Designing a minibinder against a Gloeobacterales pentapeptide repeat protein

The target is a pentapeptide repeat-containing protein from Gloeobacterales.

Target sequence: MQQPLAFDVRAFAARFLAQPAPDRLRTLQQLGLSRYSLFLTQMALTPANIVVAARFLGNPDRVKFPDLRGVELAGLDLSGVNWIRGDLSSADLHHCKLIRADLLFVRFDRANLSGADLGGATLNETRWSGTLVDGCHFGTGHGLTAAQRYDLQARGGQFAKGDFANAQP

Starting minibinder: MLSEKLKEIIRNLKKMGYLMRSLDNIEEPEELVEILEIMIEGYTGPEFKDNPEKKKAVELFKKYLEEAEKEAAQ

Every structure and binding outcome here comes from computation, and none has been measured.

The first design replaces a methionine in a binder loop, M20Y, and predicted binding is sharply reduced. In the starting design, M20 lies against the target's D102, L104 and T122. With tyrosine there, the complex can no longer be modelled with confidence. A flexible methionine probably fits a space that a broad, rigid ring cannot. The starting design remains the current lead.

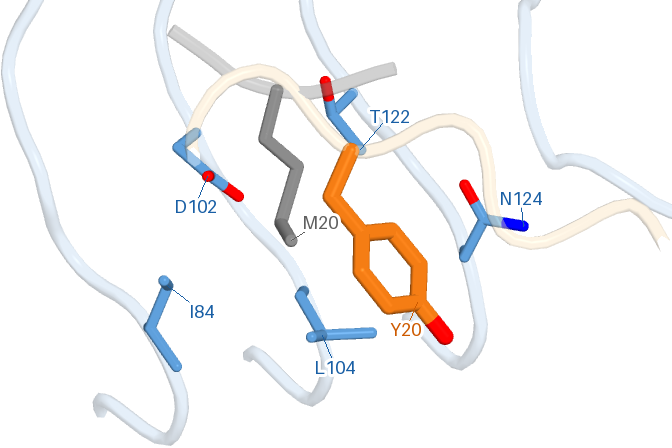
M20Y, with the old side chain in gray, the new one in orange, and target residues including D102, L104 and T122 in blue. Throughout, dashed lines are the polar contacts of just the one model drawn; the discussion ignores those that don't recur across predictions.

R21K, in the binder's second helix, is predicted to bind worse. Lysine keeps arginine's contact with target G80 and its backbone hydrogen bond to D102, but no longer rests against R100. Nearby, binder L19 and M20 rearrange their contacts. Moving a positive charge away from R100 might seem helpful, so the cause of the drop is unclear.

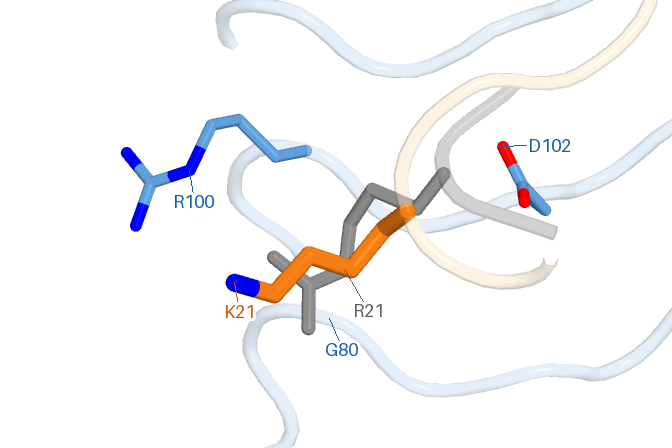
R21K beside the target's G80, R100 and D102.

With F48S, predicted affinity decreases. The binder's F48 sits in a loop and leans on target E125, whereas serine makes no lasting contact with the target. Even a charged residue like glutamate has a stretch of carbon that a ring can cover, and serine is probably too small to do so.

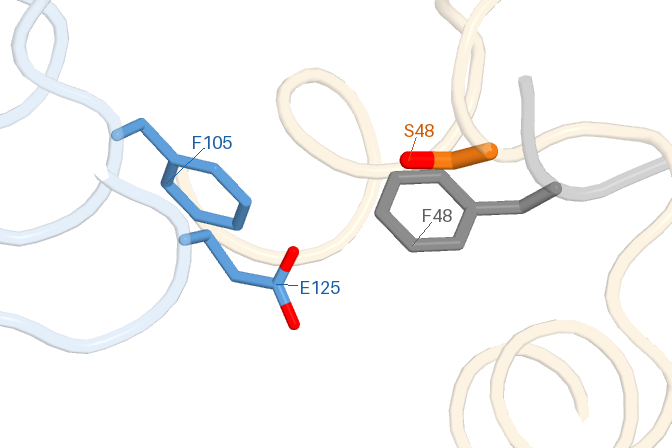
F48S near the target's F105 and E125.

The combination M20V/E41K/E47D is predicted to be very damaging, and it yields no reliable binding arrangement. In the current lead, E41 in the third helix forms a salt bridge with target R85, and E47 in the following loop forms one with R127. Reversing the first charge, shortening the second side chain and putting a branched valine at position 20 could each contribute.

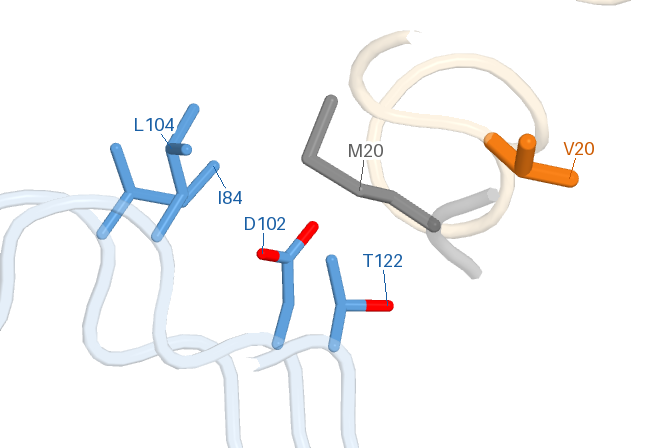
M20V among the target's I84, D102, L104 and T122.

L19P improves predicted binding. Proline keeps leucine's contact with target H142 but gives up the backbone hydrogen bond to T122. Its neighbor M20 now also reaches target I84, while R21 moves off R100. Proline restricts the backbone, so it may hold this loop in a shape that suits the target. This design becomes the current lead.

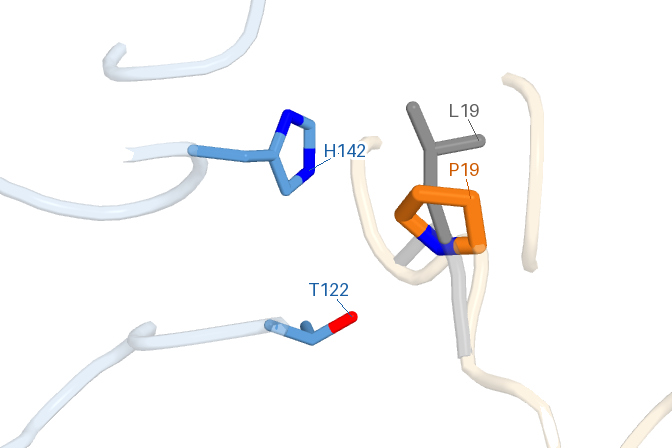
L19P next to the target's T122 and H142.

R21K/S22W/I38W scores far below the current lead in predicted binding, with no dependable model of the complex. Before the change, binder S22 hydrogen-bonds to target N82 and D102, and I38 in the third helix nestles against F65 and R85. The tryptophans may crowd these sites, although R21K is already unfavorable alone in the starting design and the blame cannot be divided.

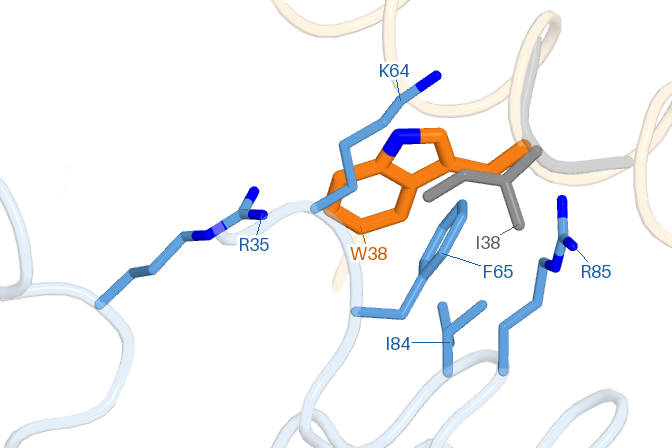
I38W with the target's K64, F65, I84 and R85.

P19N is predicted to bind worse. Asparagine still touches target H142 and restores the backbone hydrogen bond to T122, and binder R21 returns to R100. Both leucine and asparagine make that bond and both trail proline, which suggests that loop shape matters more here than the bond does.

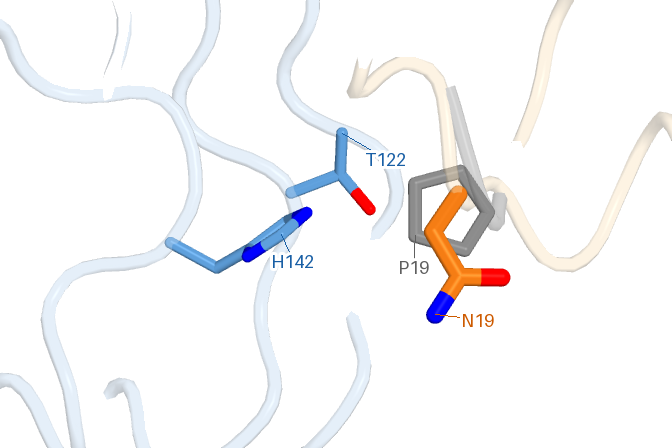
P19N beside the target's T122 and H142.

Predicted affinity increases with S22V/N25I/M39L. In the second helix, V22 loses serine's side-chain hydrogen bonds to target N82 and D102, but keeps the backbone bond to D102 and packs against that residue. Position 25 has no persistent target contact before or after. In the third helix, L39 settles onto target L104, which methionine only grazed.

Elsewhere, binder I38 gains contact with I84 and E41 adds a salt bridge to K64, while F48 leaves F105 and K54 loses its salt bridge to E125. Better nonpolar packing is a plausible explanation, but no single replacement can be credited. All three are carried forward in the current lead.

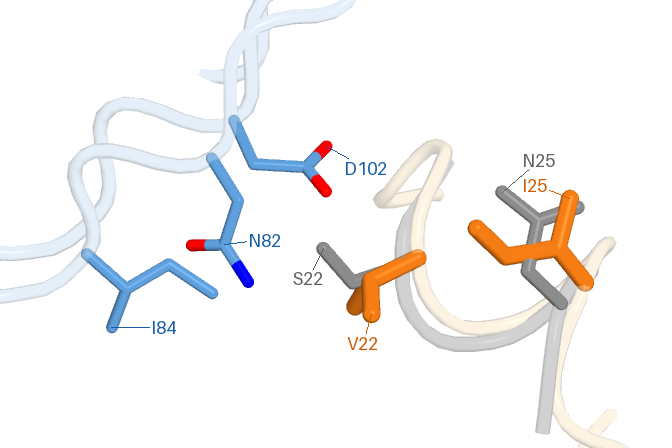
S22V and N25I, shown with the target's N82, I84 and D102.

R21V leaves predicted binding essentially unchanged. Valine drops the contacts with target G80, rests against R100 and keeps the backbone hydrogen bond to D102. Binder E41 also loses its bridge to K64. Arginine's charge therefore seems dispensable, though the contacts do not reveal why valine is tolerated when lysine, in an earlier background, is not. The current lead keeps R21.

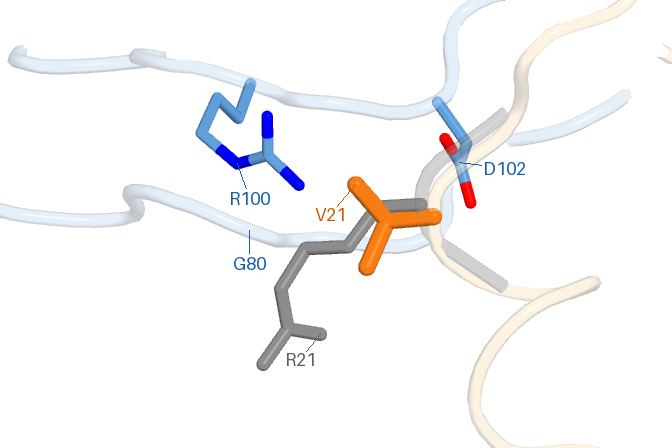
R21V with the target's G80, R100 and D102.

I26M, in the loop after the binder's second helix, is predicted to be advantageous. Neither side chain holds a steady contact with the target, and the only contact noted as lost is between binder I38 and target R85. The interface does not explain the gain, which may arise within the binder's own fold. M26 joins the current lead.

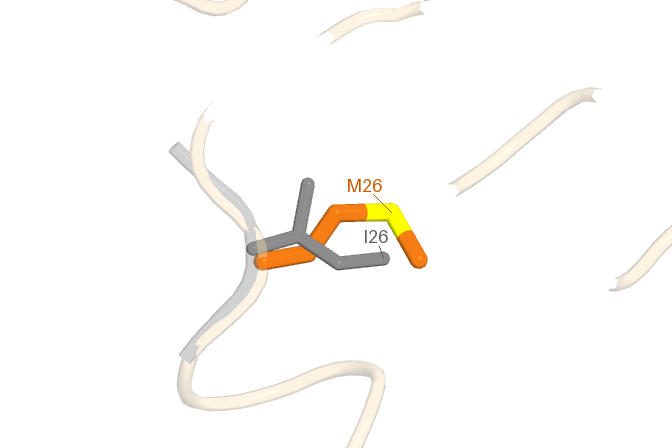
I26M, with no target residue near enough to be drawn.

For P19A/E47L/K54R, predicted affinity decreases steeply. Alanine stays against target H142 and regains the backbone bond to T122, but lacks proline's rigidity. L47 cannot form the salt bridge to R127, and its neighbor F48 slips off E125. In the fourth helix, R54 forms a salt bridge with E125, which lysine only brushed. That new pairing does not rescue the combination.

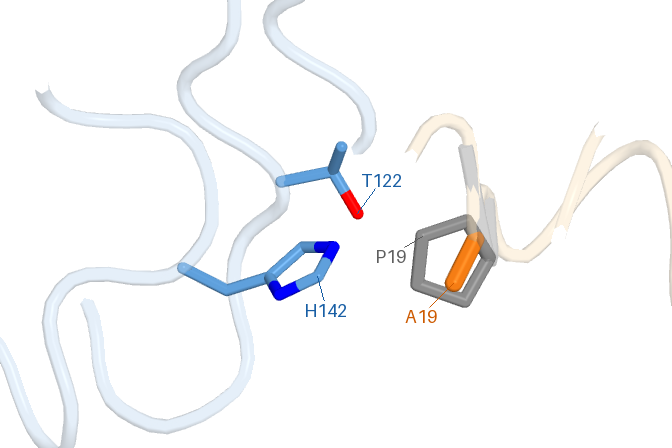
P19A near the target's T122 and H142.

G17S/E47H/F48R is predicted to bind much worse. S17, in the binder loop that also carries P19, keeps glycine's backbone hydrogen bonds to target N124 and H142 and adds a side-chain bond to H142. H47 loses the link to R127, while R48 swaps ring packing on E125 for a salt bridge. Again, new polar contacts accompany a poorer result, and the individual effects cannot be separated.

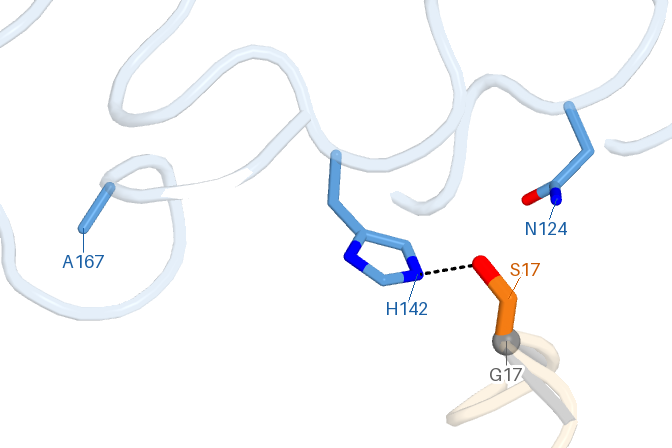
G17S with the target's N124, H142 and A167.

G17T alone greatly reduces predicted binding. Threonine retains the backbone hydrogen bond to target H142 but loses the one to N124. Glycine can adopt backbone angles that are difficult for other residues, especially branched ones, and this loop may need that freedom to reach both partners.

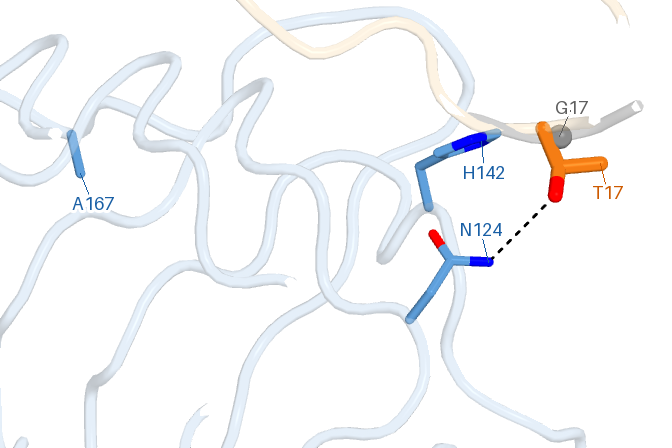
G17T alongside the target's N124, H142 and A167.

Y43W, in the third helix, is predicted to be highly damaging. Like tyrosine, tryptophan packs against target F105 and E125 and hydrogen-bonds to E125, and it also reaches L104. However, binder Y18 and L39 both lose L104, and G17 loses its bond to N124. The larger ring appears to gain its contact by displacing others.

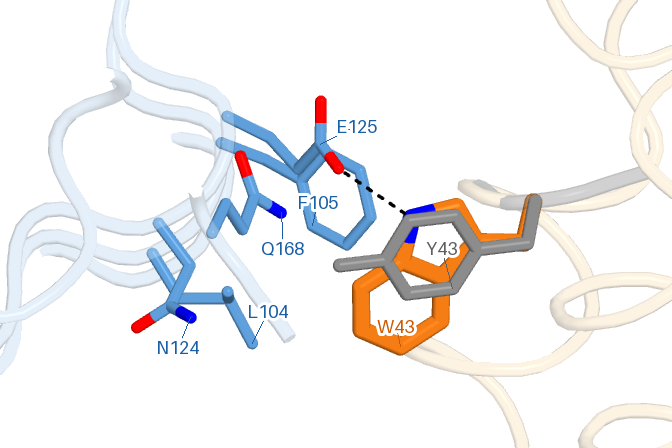
Y43W among the target's L104, F105, N124 and E125.

With R21P, predicted binding falls a long way. Proline touches target R100 and D102, but the G80 contacts and the backbone hydrogen bond to D102 disappear. Arginine, lysine and valine all make that bond, whereas proline has no amide hydrogen to donate. Since valine does without G80 at no evident cost, the missing bond or a distorted helix is the likelier cause.

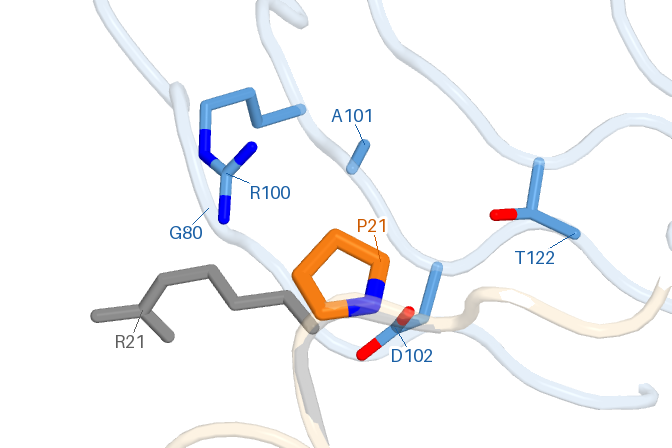
R21P near the target's G80, R100 and D102.

E41S is predicted to be tolerated, with about the same result as the current lead. The salt bridges to target K64 and R85 give way to a hydrogen bond with R85. A neutral polar group seems sufficient here, perhaps because exposed salt bridges add little in water. With no gain, E41 stays.

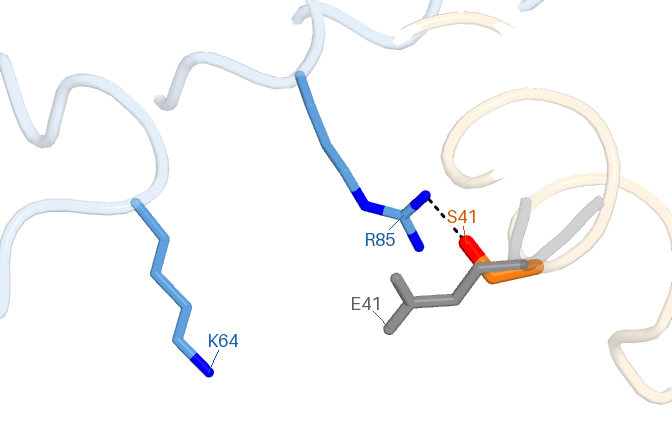
E41S facing the target's K64 and R85.

P19N/E41Q/Y43W strongly decreases predicted affinity. N19 again bonds to target T122 through its backbone, Q41 trades its salt bridges for a hydrogen bond to R85, and W43 keeps only its packing on E125. Binder M20 also loses I84, and F48 loses E125. P19N and Y43W are each unfavorable alone, so the result says little about glutamine.

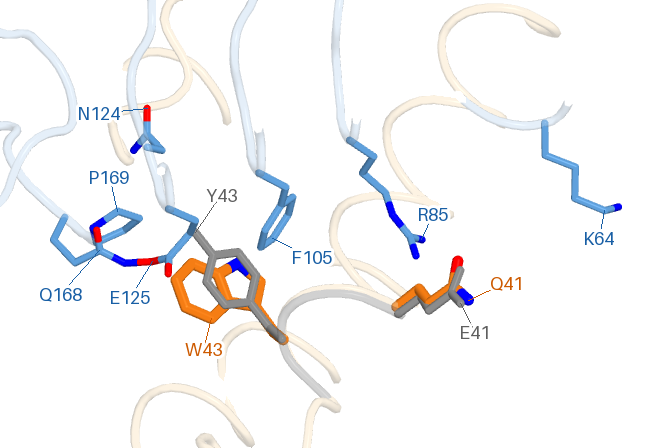
Y43W and E41Q, with target residues including K64, R85, F105 and E125.

Y18D/M20L/E47D is predicted to bind far worse. In the binder loop, Y18 covers target L104 and N124, while aspartate offers only a hydrogen bond to N124. L20 keeps I84, L104 and T122 but misses D102, and D47 preserves the salt bridge to R127. Binder R21, V22 and I38 also lose some contact. Removing the aromatic cover from L104 is a plausible cost, although it is not tested alone.

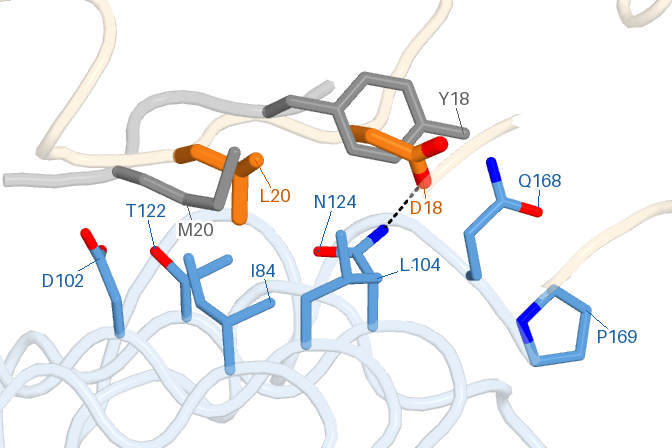
M20L and Y18D, with target residues including I84, D102, L104, T122 and N124.

The best design overall carries L19P/S22V/N25I/I26M/M39L. Its predicted binding is far better than that of the starting design, and its interface is modelled with confidence.

Final minibinder: MLSEKLKEIIRNLKKMGYPMRVLDIMEEPEELVEILEILIEGYTGPEFKDNPEKKKAVELFKKYLEEAEKEAAQ

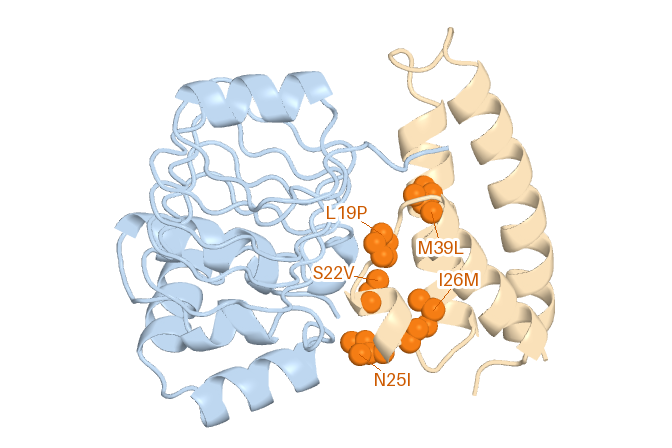
The whole final complex, with the target in pale blue, the binder in pale orange and the side chains that differ from the start as orange spheres.

Against this target, the predictions favor a precisely shaped binder segment from positions 17 to 22. They prefer glycine at 17 for backbone bonds to the target's N124 and H142, proline at 19 against H142, and methionine at 20 among I84, D102, L104 and T122. Position 21 accepts arginine or valine, and both it and position 22 bond to D102 through the backbone.

Around the target's nonpolar F65, I84, L104 and F105, the best model places binder Y18, I38, L39 and Y43, with F48 covering E125. Of these, only Y43 and F48 are supported by single replacements, and V22, I25 and L39 are supported as a group. M26 is favored without touching the target. Among the charged contacts, binder position 41 takes glutamate or serine opposite R85. E47 pairs with R127 but is never changed alone, and D24 pairs with R100 but is untested.

The predictions argue against threonine at 17, tyrosine at 20, lysine or proline at 21, tryptophan at 43 and serine at 48. They also give little reason to trade a well-fitting side chain for an extra hydrogen bond or salt bridge.